# Residue replacements in a nanobody designed against a Nocardia Nif11 domain-containing protein

The target was a Nif11 domain-containing protein from Nocardia, or possibly one domain of it.

Target sequence: MNKMDEILVKIANADDPEVRFELGRQALGWNMDPIVVQKAGQFTDEEMTALIEAAESERREREYGKALREWAEKARREGGYYPKERG

Starting nanobody, numbered sequentially rather than by an antibody scheme: QVQLQESGGGLVQPGGSLRLSCAASGDFFGEINVGWYRQAPGHQRELVAVKFTEDMEVYTESVKGRFTISRDNARKMVYLQMNSLKPEDTAVYYCNAKIPNKDDPRPTRHRYWGQGTQVTVSS

This is the structural model for those sequences.
Amino acid sequence: MNKMDEILVKIANADDPEVRFELGRQALGWNMDPIVVQKAGQFTDEEMTALIEAAESERREREYGKALREWAEKARREGGYYPKERG
Amino acid sequence: QVQLQESGGGLVQPGGSLRLSCAASGDFFGEINVGWYRQAPGHQRELVAVKFTEDMEVYTESVKGRFTISRDNARKMVYLQMNSLKPEDTAVYYCNAKIPNKDDPRPTRHRYWGQGTQVTVSS
Repeated sequence: MNKMDEILVKIANADDPEVRFELGRQALGWNMDPIVVQKAGQFTDEEMTALIEAAESERREREYGKALREWAEKARREGGYYPKERG
Repeated sequence: QVQLQESGGGLVQPGGSLRLSCAASGDFFGEINVGWYRQAPGHQRELVAVKFTEDMEVYTESVKGRFTISRDNARKMVYLQMNSLKPEDTAVYYCNAKIPNKDDPRPTRHRYWGQGTQVTVSS
């Protein structure tokens, strides 16, 4: 079973609305068609708006974190502009 | 309320075929997801197939290519065509419907189950 089918099955089986929502967010984060996600999870239009925003927010946070780590590593190699968080 | 009634189970030899039917009755609103689950003795109930749209369904890997879920919305029927049956397919098969509570902004889903129909695949 491929990864897309697996998450659709999980969405179909999720009884807890918060688990179902989180699975929907993950599916959207994998660029699954929002219509497919909406049908599988039987999400309302309001839920779909929130899911799309949550998936996009998560993507932005990952990209910001990556950029921050890259900036910090560059700053360390070049003598440090500001002290940074470890890790 | 929704009531589901399965039929079409029975005893069949390996390699044989069966067609399960599920009649839905009662009050239901909006779009429903329909599916088939099965449970063998001593095992948890497992998904067999779910139909999300007229063009989209998902099957568990062990039945892919052998089983086909279909629905007739006008007659409120759900079907499972089972071909190339194996002893491992022996189980009680349950029809399932999931109907969201349309009044909630983050709805729970009401699960409805039929009573089940026994499928036995044996030489």

All structures and outcomes described here were computed predictions, and none was tested experimentally.

1. The first replacement was Val58 to Ile in the nanobody's CDR2, where valine lay against target Asp5 and Val9. Incorporating it was predicted to leave affinity about the same, and the starting design remained the template for further variants. Isoleucine also reached target Met1 and Leu8, but the wider contact brought no evident benefit.

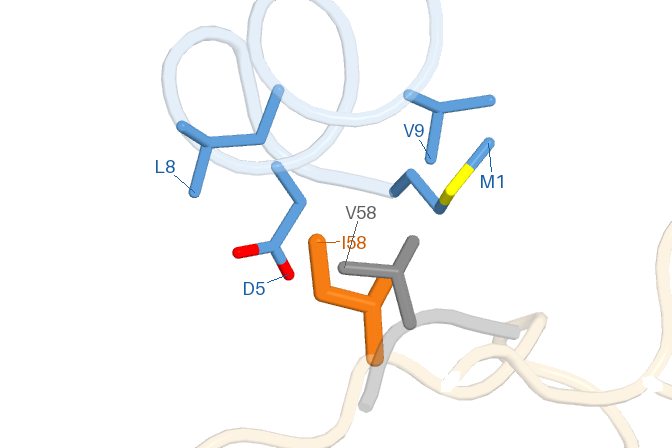
Val58 to Ile beside target Met1, Asp5, Leu8 and Val9, with the old side chain gray, the new one orange and target residues blue. Throughout, dashed lines are the polar contacts of just the one model drawn; the text follows the consensus of the predictions, so the two can differ.

2. Asn33 to Ile changed a CDR1 residue that hydrogen-bonded to the backbone of target Lys39 and Ala40 and touched Gln42. This variant was predicted to bind more tightly and became the template. Ile33 rested on target Ala40 and Gln42, suggesting that nonpolar packing served better here than the hydrogen bonds. Elsewhere, binder Lys98 shifted a hydrogen bond from target Ala12 to Asn13, and binder Arg109 reached Ala12.

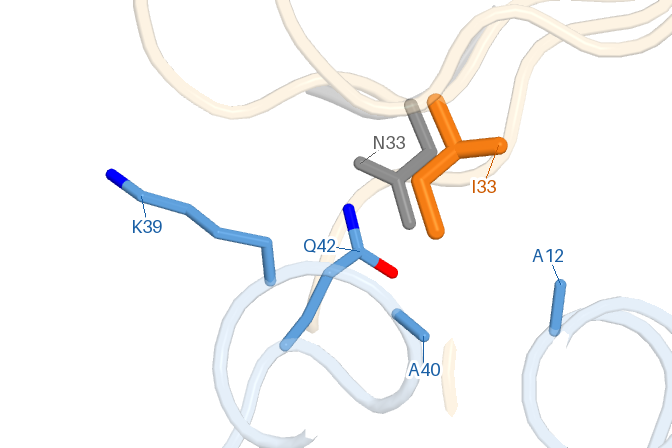
Asn33 to Ile, with target Ala12, Lys39, Ala40 and Gln42.

3. Ile99 to Tyr and Pro107 to Ser were combined in CDR3. Ile99 had grazed target Gln42, and the Pro107 backbone had hydrogen-bonded to target Arg20. Owing to the pair, the modelled complex weakened greatly, and the template was kept. The variant could not be placed reliably, so contacts offered no explanation. Added bulk or a loosened backbone may have disturbed the loop.

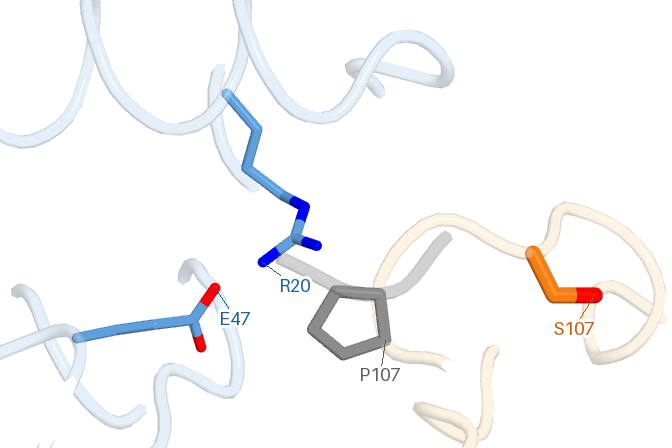
Pro107 to Ser, overlaid on the template's pose, with target Arg20 and Glu47.

4. Pro100 to Gly and Arg111 to Ser altered two CDR3 residues, the first resting on target Gln42 and the second forming a salt bridge with target Asp15. The mutant was expected to bind less avidly than the template and was set aside. Gly100 made no lasting contact, and the short, uncharged Ser111 only brushed Asp15. Either loss could have been responsible.

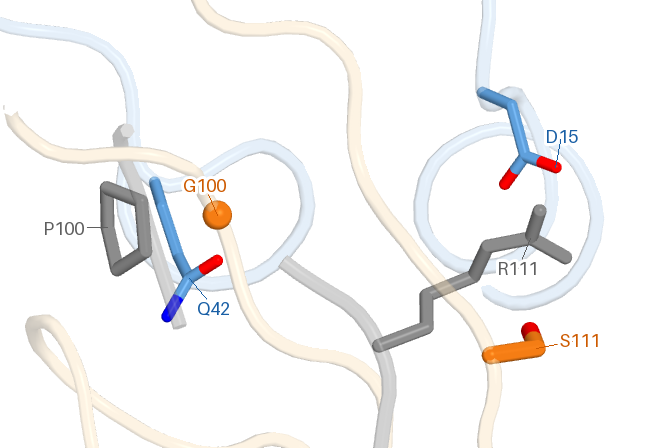
Arg111 to Ser and Pro100 to Gly, with target Asp15 and Gln42.

5. Phe52 to Ile was paired with Val58 to Ile in CDR2. Phe52 had covered target Leu8, Ala12 and Ala40, while Val58 had touched target Met1, Asp5 and Val9. The pair was predicted to favor complex formation, and both entered the template. Ile52 lay against target Lys39 and Ala40, Ile58 added target Leu8, and binder Lys98 and Arg111 gained hydrogen bonds to the target Ala12 backbone, although Lys98 left Asn13. Ile58 may have compensated for the smaller residue at 52 by covering Leu8, but Ile52 was never tried alone.

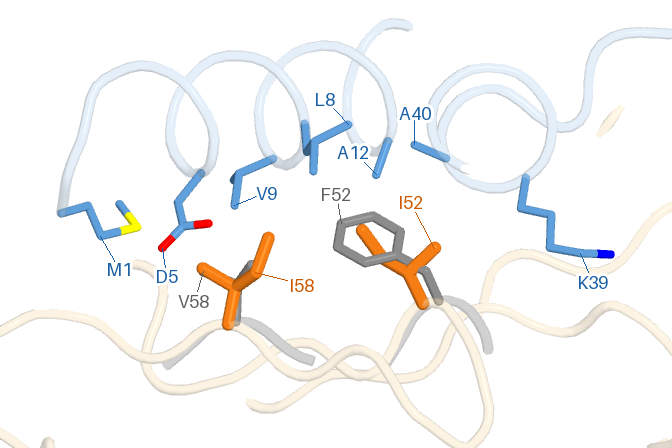
Val58 to Ile and Phe52 to Ile, with target Met1, Asp5, Leu8, Val9, Ala12, Lys39 and Ala40.

6. Lys98 to Arg changed a CDR3 residue that hydrogen-bonded to the target Ala12 backbone, held target Gln42 and sat near the similarly charged target Arg20. Incorporating arginine reduced the predicted affinity, so the template stood. Arg98 kept the hydrogen bonds but packed against Ala12 instead of Gln42, and binder Arg111 lost its bond to Ala12. The larger guanidinium group may have fitted poorly in this version of the loop.

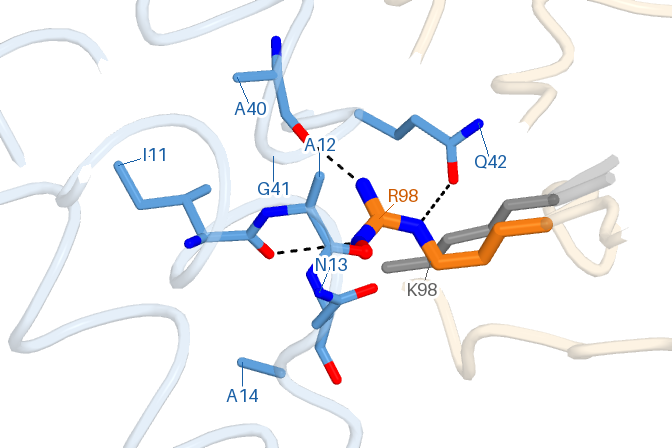
Lys98 to Arg, with target Ile11 through Ala14 and Ala40 through Gln42.

7. Lys98 to Arg, Ile99 to Val and Pro107 to Ser were made together in CDR3. Of the original residues, only Lys98 had steadily engaged the target, chiefly at Ala12 and Gln42. The variant was predicted to bind far less tightly than the template and was dropped. No dependable binding arrangement emerged, leaving each replacement's share unresolved.

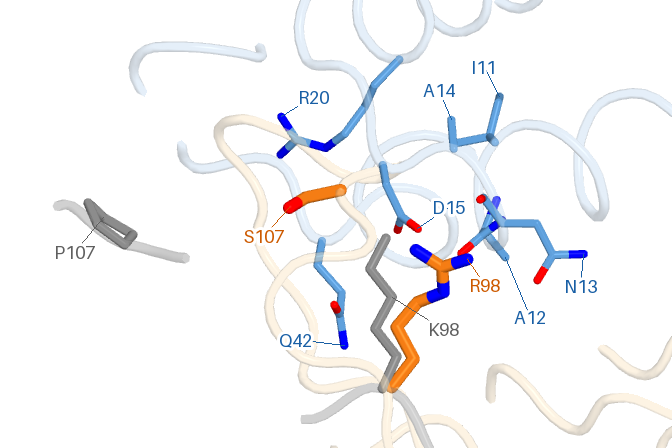
Lys98 to Arg and Pro107 to Ser, overlaid on the template's pose, with target Ile11 through Asp15, Arg20 and Gln42.

8. Ile58 to Pro in CDR2 accompanied Pro100 to Gly and Asp103 to Thr in CDR3. Ile58 had touched target Met1, Asp5, Leu8 and Val9, Pro100 had met target Gln42, and Asp103 had no regular partner. With these replacements, the computed complex became much weaker, and none was retained. Its geometry was uncertain. Proline, lacking a backbone amide hydrogen, may have distorted CDR2, while glycine may have slackened CDR3.

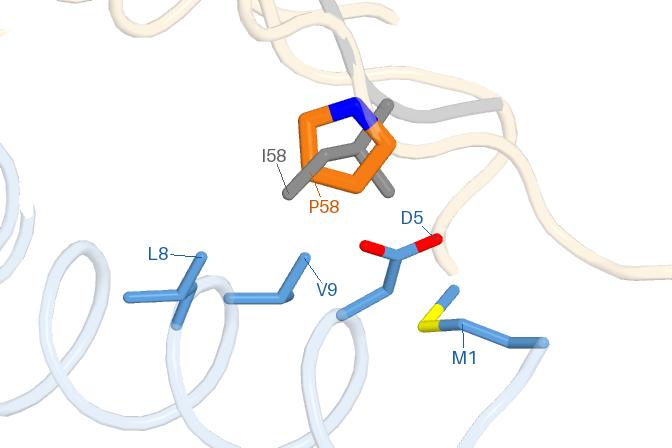
Ile58 to Pro, with target Met1, Asp5, Leu8 and Val9.

9. Val50 to Tyr in CDR2 joined Pro100 to Gln and Arg111 to Ile in CDR3. Val50 had skimmed target Val9, Pro100 had touched target Gln42, and Arg111 had bonded to target Ala12, Asn13 and Asp15. The mutant was expected to bind far less avidly than the template and was discarded. Tyr50 formed a hydrogen bond to Asn13 and Gln100 one to the Gln42 backbone, but Ile111 scarcely reached Asp15. Losing the arginine's salt bridge and hydrogen bonds plausibly outweighed those additions, though that replacement was not isolated.

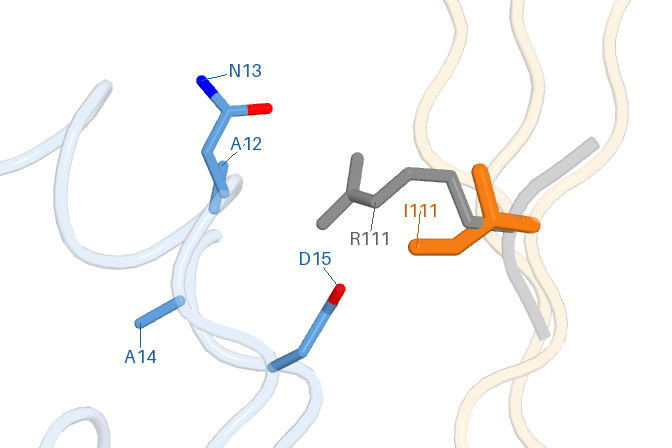
Arg111 to Ile, with target Ala12, Asn13, Ala14 and Asp15.

10. Arg109 to Gly and Arg111 to Pro replaced two CDR3 arginines. Arg109 had contacted target Gln42 and paired with Glu47 near Arg20, while Arg111 had engaged target Ala12, Asn13 and Asp15. The combination was predicted to strongly disfavor complex formation, and the template was unchanged. The nanobody found no well-defined position. Neither new residue could form a salt bridge, and both could have reshaped the loop.

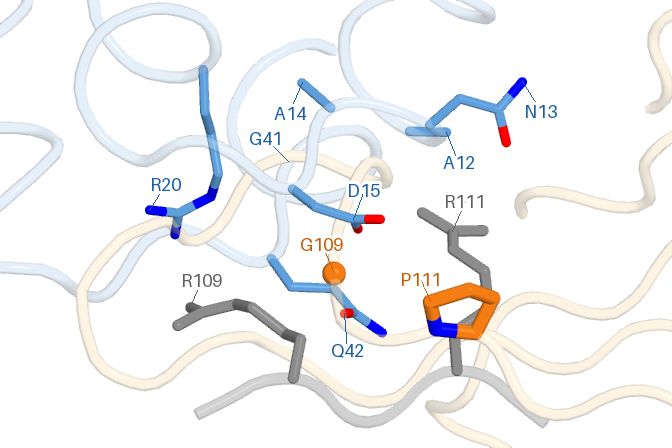
Arg111 to Pro and Arg109 to Gly, overlaid on the template's pose, with target Ala12 through Asp15, Arg20, Gly41 and Gln42.

11. Pro107 to Ser was examined alone, at a CDR3 position without persistent target contact in this template. Incorporating serine lowered the computed affinity, and proline was kept. Ser107 hydrogen-bonded to target Arg20 and Glu47, yet binder Lys98 and Arg111 lost their bonds to the target Ala12 backbone, with Lys98 turning to Asn13. Proline's rigidity may have helped position the other loop residues.

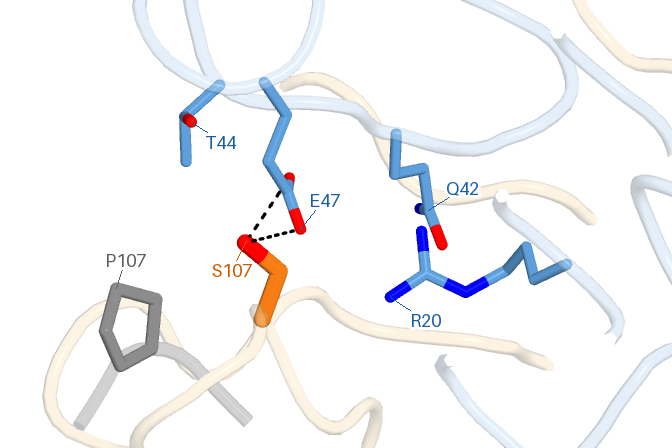
Pro107 to Ser, with the template overlaid on the variant's pose, beside target Arg20, Gln42, Thr44 and Glu47.

12. Glu31 to Asp in CDR1 was combined with Pro107 to Ser. Glu31 had formed a salt bridge with target Lys39 and, through its backbone, a hydrogen bond to target Gln42; Pro107 had no stable contact. The variant was predicted to bind much less tightly than the template and was not pursued. It yielded no trustworthy structure. The shorter aspartate may have reached Lys39 poorly, adding to the cost seen with serine alone.

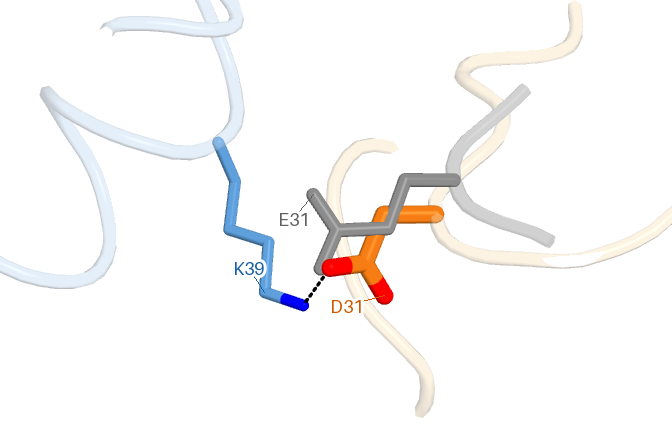
Glu31 to Asp, with target Lys39.

13. Met56 to Ile changed a CDR2 residue that leaned on Val36 in a target helix. After this replacement, the modelled complex stayed about as strong as before, and the template kept methionine. Ile56 touched the same valine, suggesting that either hydrophobic side chain could supply this contact.

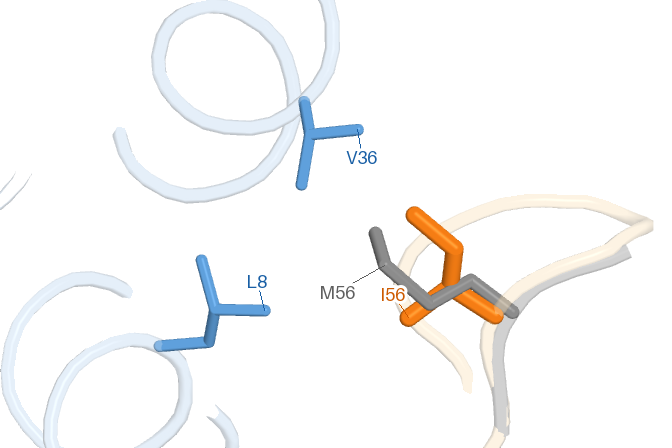
Met56 to Ile, with target Leu8 and Val36.

14. Pro100 to Gly was made alone, removing the CDR3 ring that rested on target Gln42. The mutant was expected to bind far less avidly than the template and was rejected. Gly100 had no sustained contact. Although binder Ile52 gained target Leu8, binder Glu31 lost its bonds to target Lys39 and Gln42, and binder Ile33 left target Ala40. Proline therefore seemed to support the seating of CDR1 as well as its own contact.

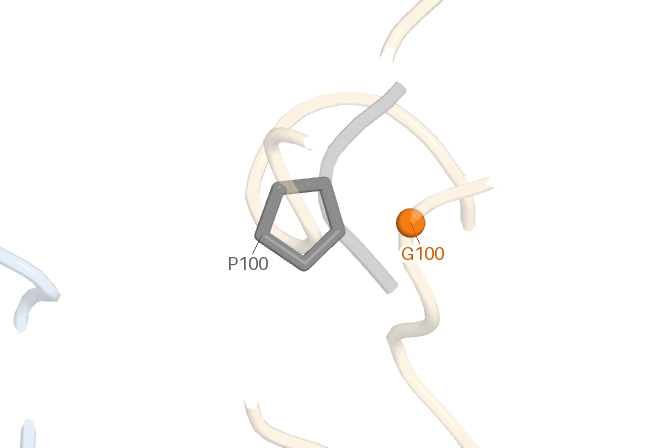
Pro100 to Gly, with the template overlaid on the variant's pose and no target residue near enough to draw.

15. Asp55 to Gly in CDR2 accompanied Lys98 to Arg and Lys102 to His in CDR3. Asp55 and Lys102 had lacked consistent contacts, while Lys98 had bonded to target Ala12 and Gln42 near Arg20. The set was predicted to favor complex formation and became the template. Arg98 formed a salt bridge with target Asp15 and hydrogen bonds to the Asn13 and Ala14 backbone. His102 bonded to the target Gln42 backbone and touched Thr44, while Gly55 remained unengaged. Binder Arg109 gained bonds to the backbone of target Ile11, Ala12 and Ala14. Since Arg98 alone had been unfavorable, the gain apparently required one or both accompanying replacements.

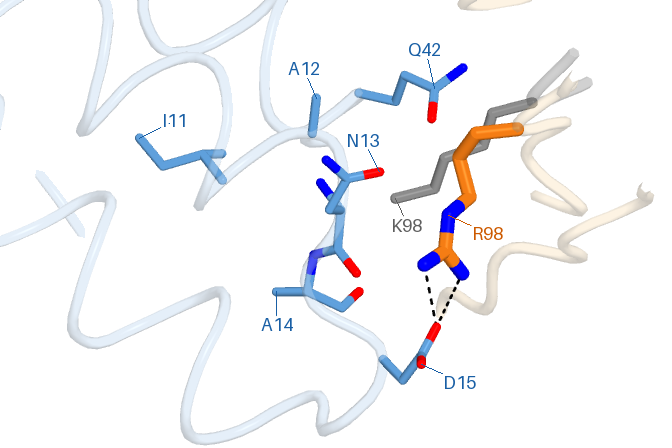
Lys98 to Arg, with target Ile11 through Asp15 and Gln42.

16. Ile33 to Leu in CDR1 was paired with Tyr59 to Arg in CDR2. Ile33 had nestled against target Ala12, Ala40 and Gln42, whereas Tyr59 had only grazed target Met1. Owing to the pair, the predicted complex weakened sharply, and the template was retained. No reliable placement was obtained. Altered branching at 33 or the new charge at 59 could have been responsible.

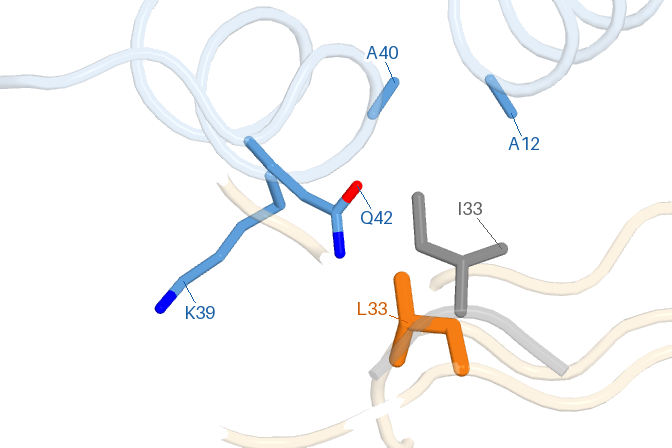
Ile33 to Leu, overlaid on the template's pose, with target Ala12, Lys39, Ala40 and Gln42.

17. Ile58 to Leu moved the branch point of a CDR2 side chain lying on target Asp5, Leu8 and Val9. Incorporating leucine reduced the predicted affinity, and isoleucine stayed. Leu58 touched the same residues, so local contacts did not explain the result. Binder Arg98 lost its bond to the target Ala14 backbone, possibly reflecting a small shift across the interface.

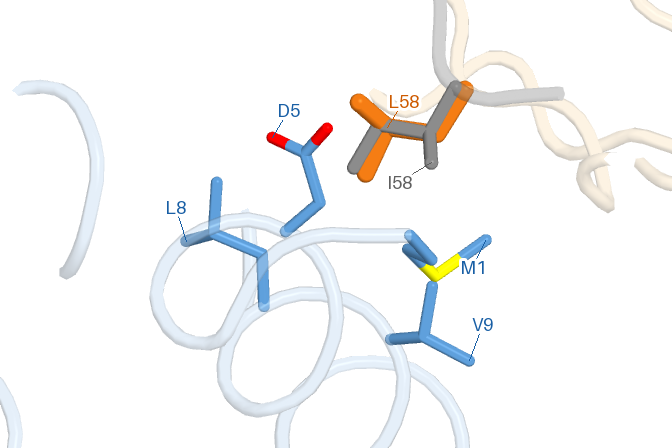
Ile58 to Leu, with target Met1, Asp5, Leu8 and Val9.

The best design was variant 15, which carried Asn33 to Ile, Phe52 to Ile, Asp55 to Gly, Val58 to Ile, Lys98 to Arg and Lys102 to His. It was predicted to bind far better than the starting nanobody, with moderate confidence in its modelled interface.

Final sequence: QVQLQESGGGLVQPGGSLRLSCAASGDFFGEIIVGWYRQAPGHQRELVAVKITEGMEIYTESVKGRFTISRDNARKMVYLQMNSLKPEDTAVYYCNARIPNHDDPRPTRHRYWGQGTQVTVSS

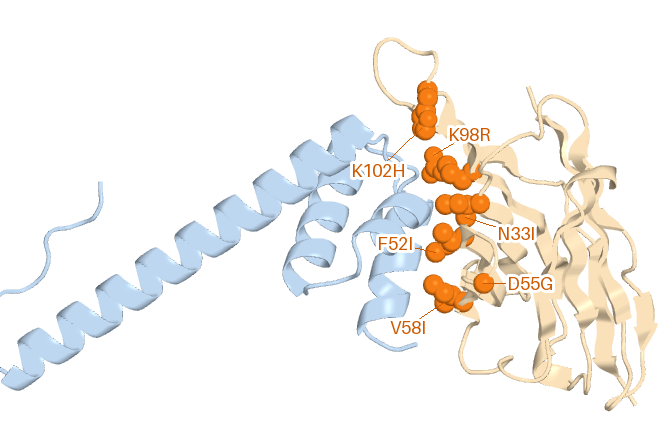
The final complex, with the target pale blue, the nanobody pale orange and side chains differing from the start shown as orange spheres.

Overall, the predictions favored aliphatic side chains against the target's helices: binder Ile33 and Ile52 around target Ala40, binder Ile58 on target Leu8 and Val9, and methionine or isoleucine at binder position 56 on target Val36. The favored polar contacts paired binder Glu31 with target Lys39 and framework Tyr37 with target Asn13. In CDR3, arginines at 98, 109 and 111 supplied hydrogen bonds to the target backbone from Ile11 to Ala14, with 98 and 111 also matching the charge of target Asp15. Arg98 was favored only alongside Gly55 and His102. Binder Pro100 and His102 met target Gln42, and binder Pro107 probably helped shape the loop.

The predictions argued against glycine at 100, serine at 107 and leucine at 58. They also disfavored removing Arg109 or Arg111, shortening Glu31 and placing leucine at 33, although that evidence came only from combined replacements. New hydrogen bonds did not by themselves improve predicted binding: the favored design combined closely fitting nonpolar side chains with a positively charged CDR3 that kept its prolines.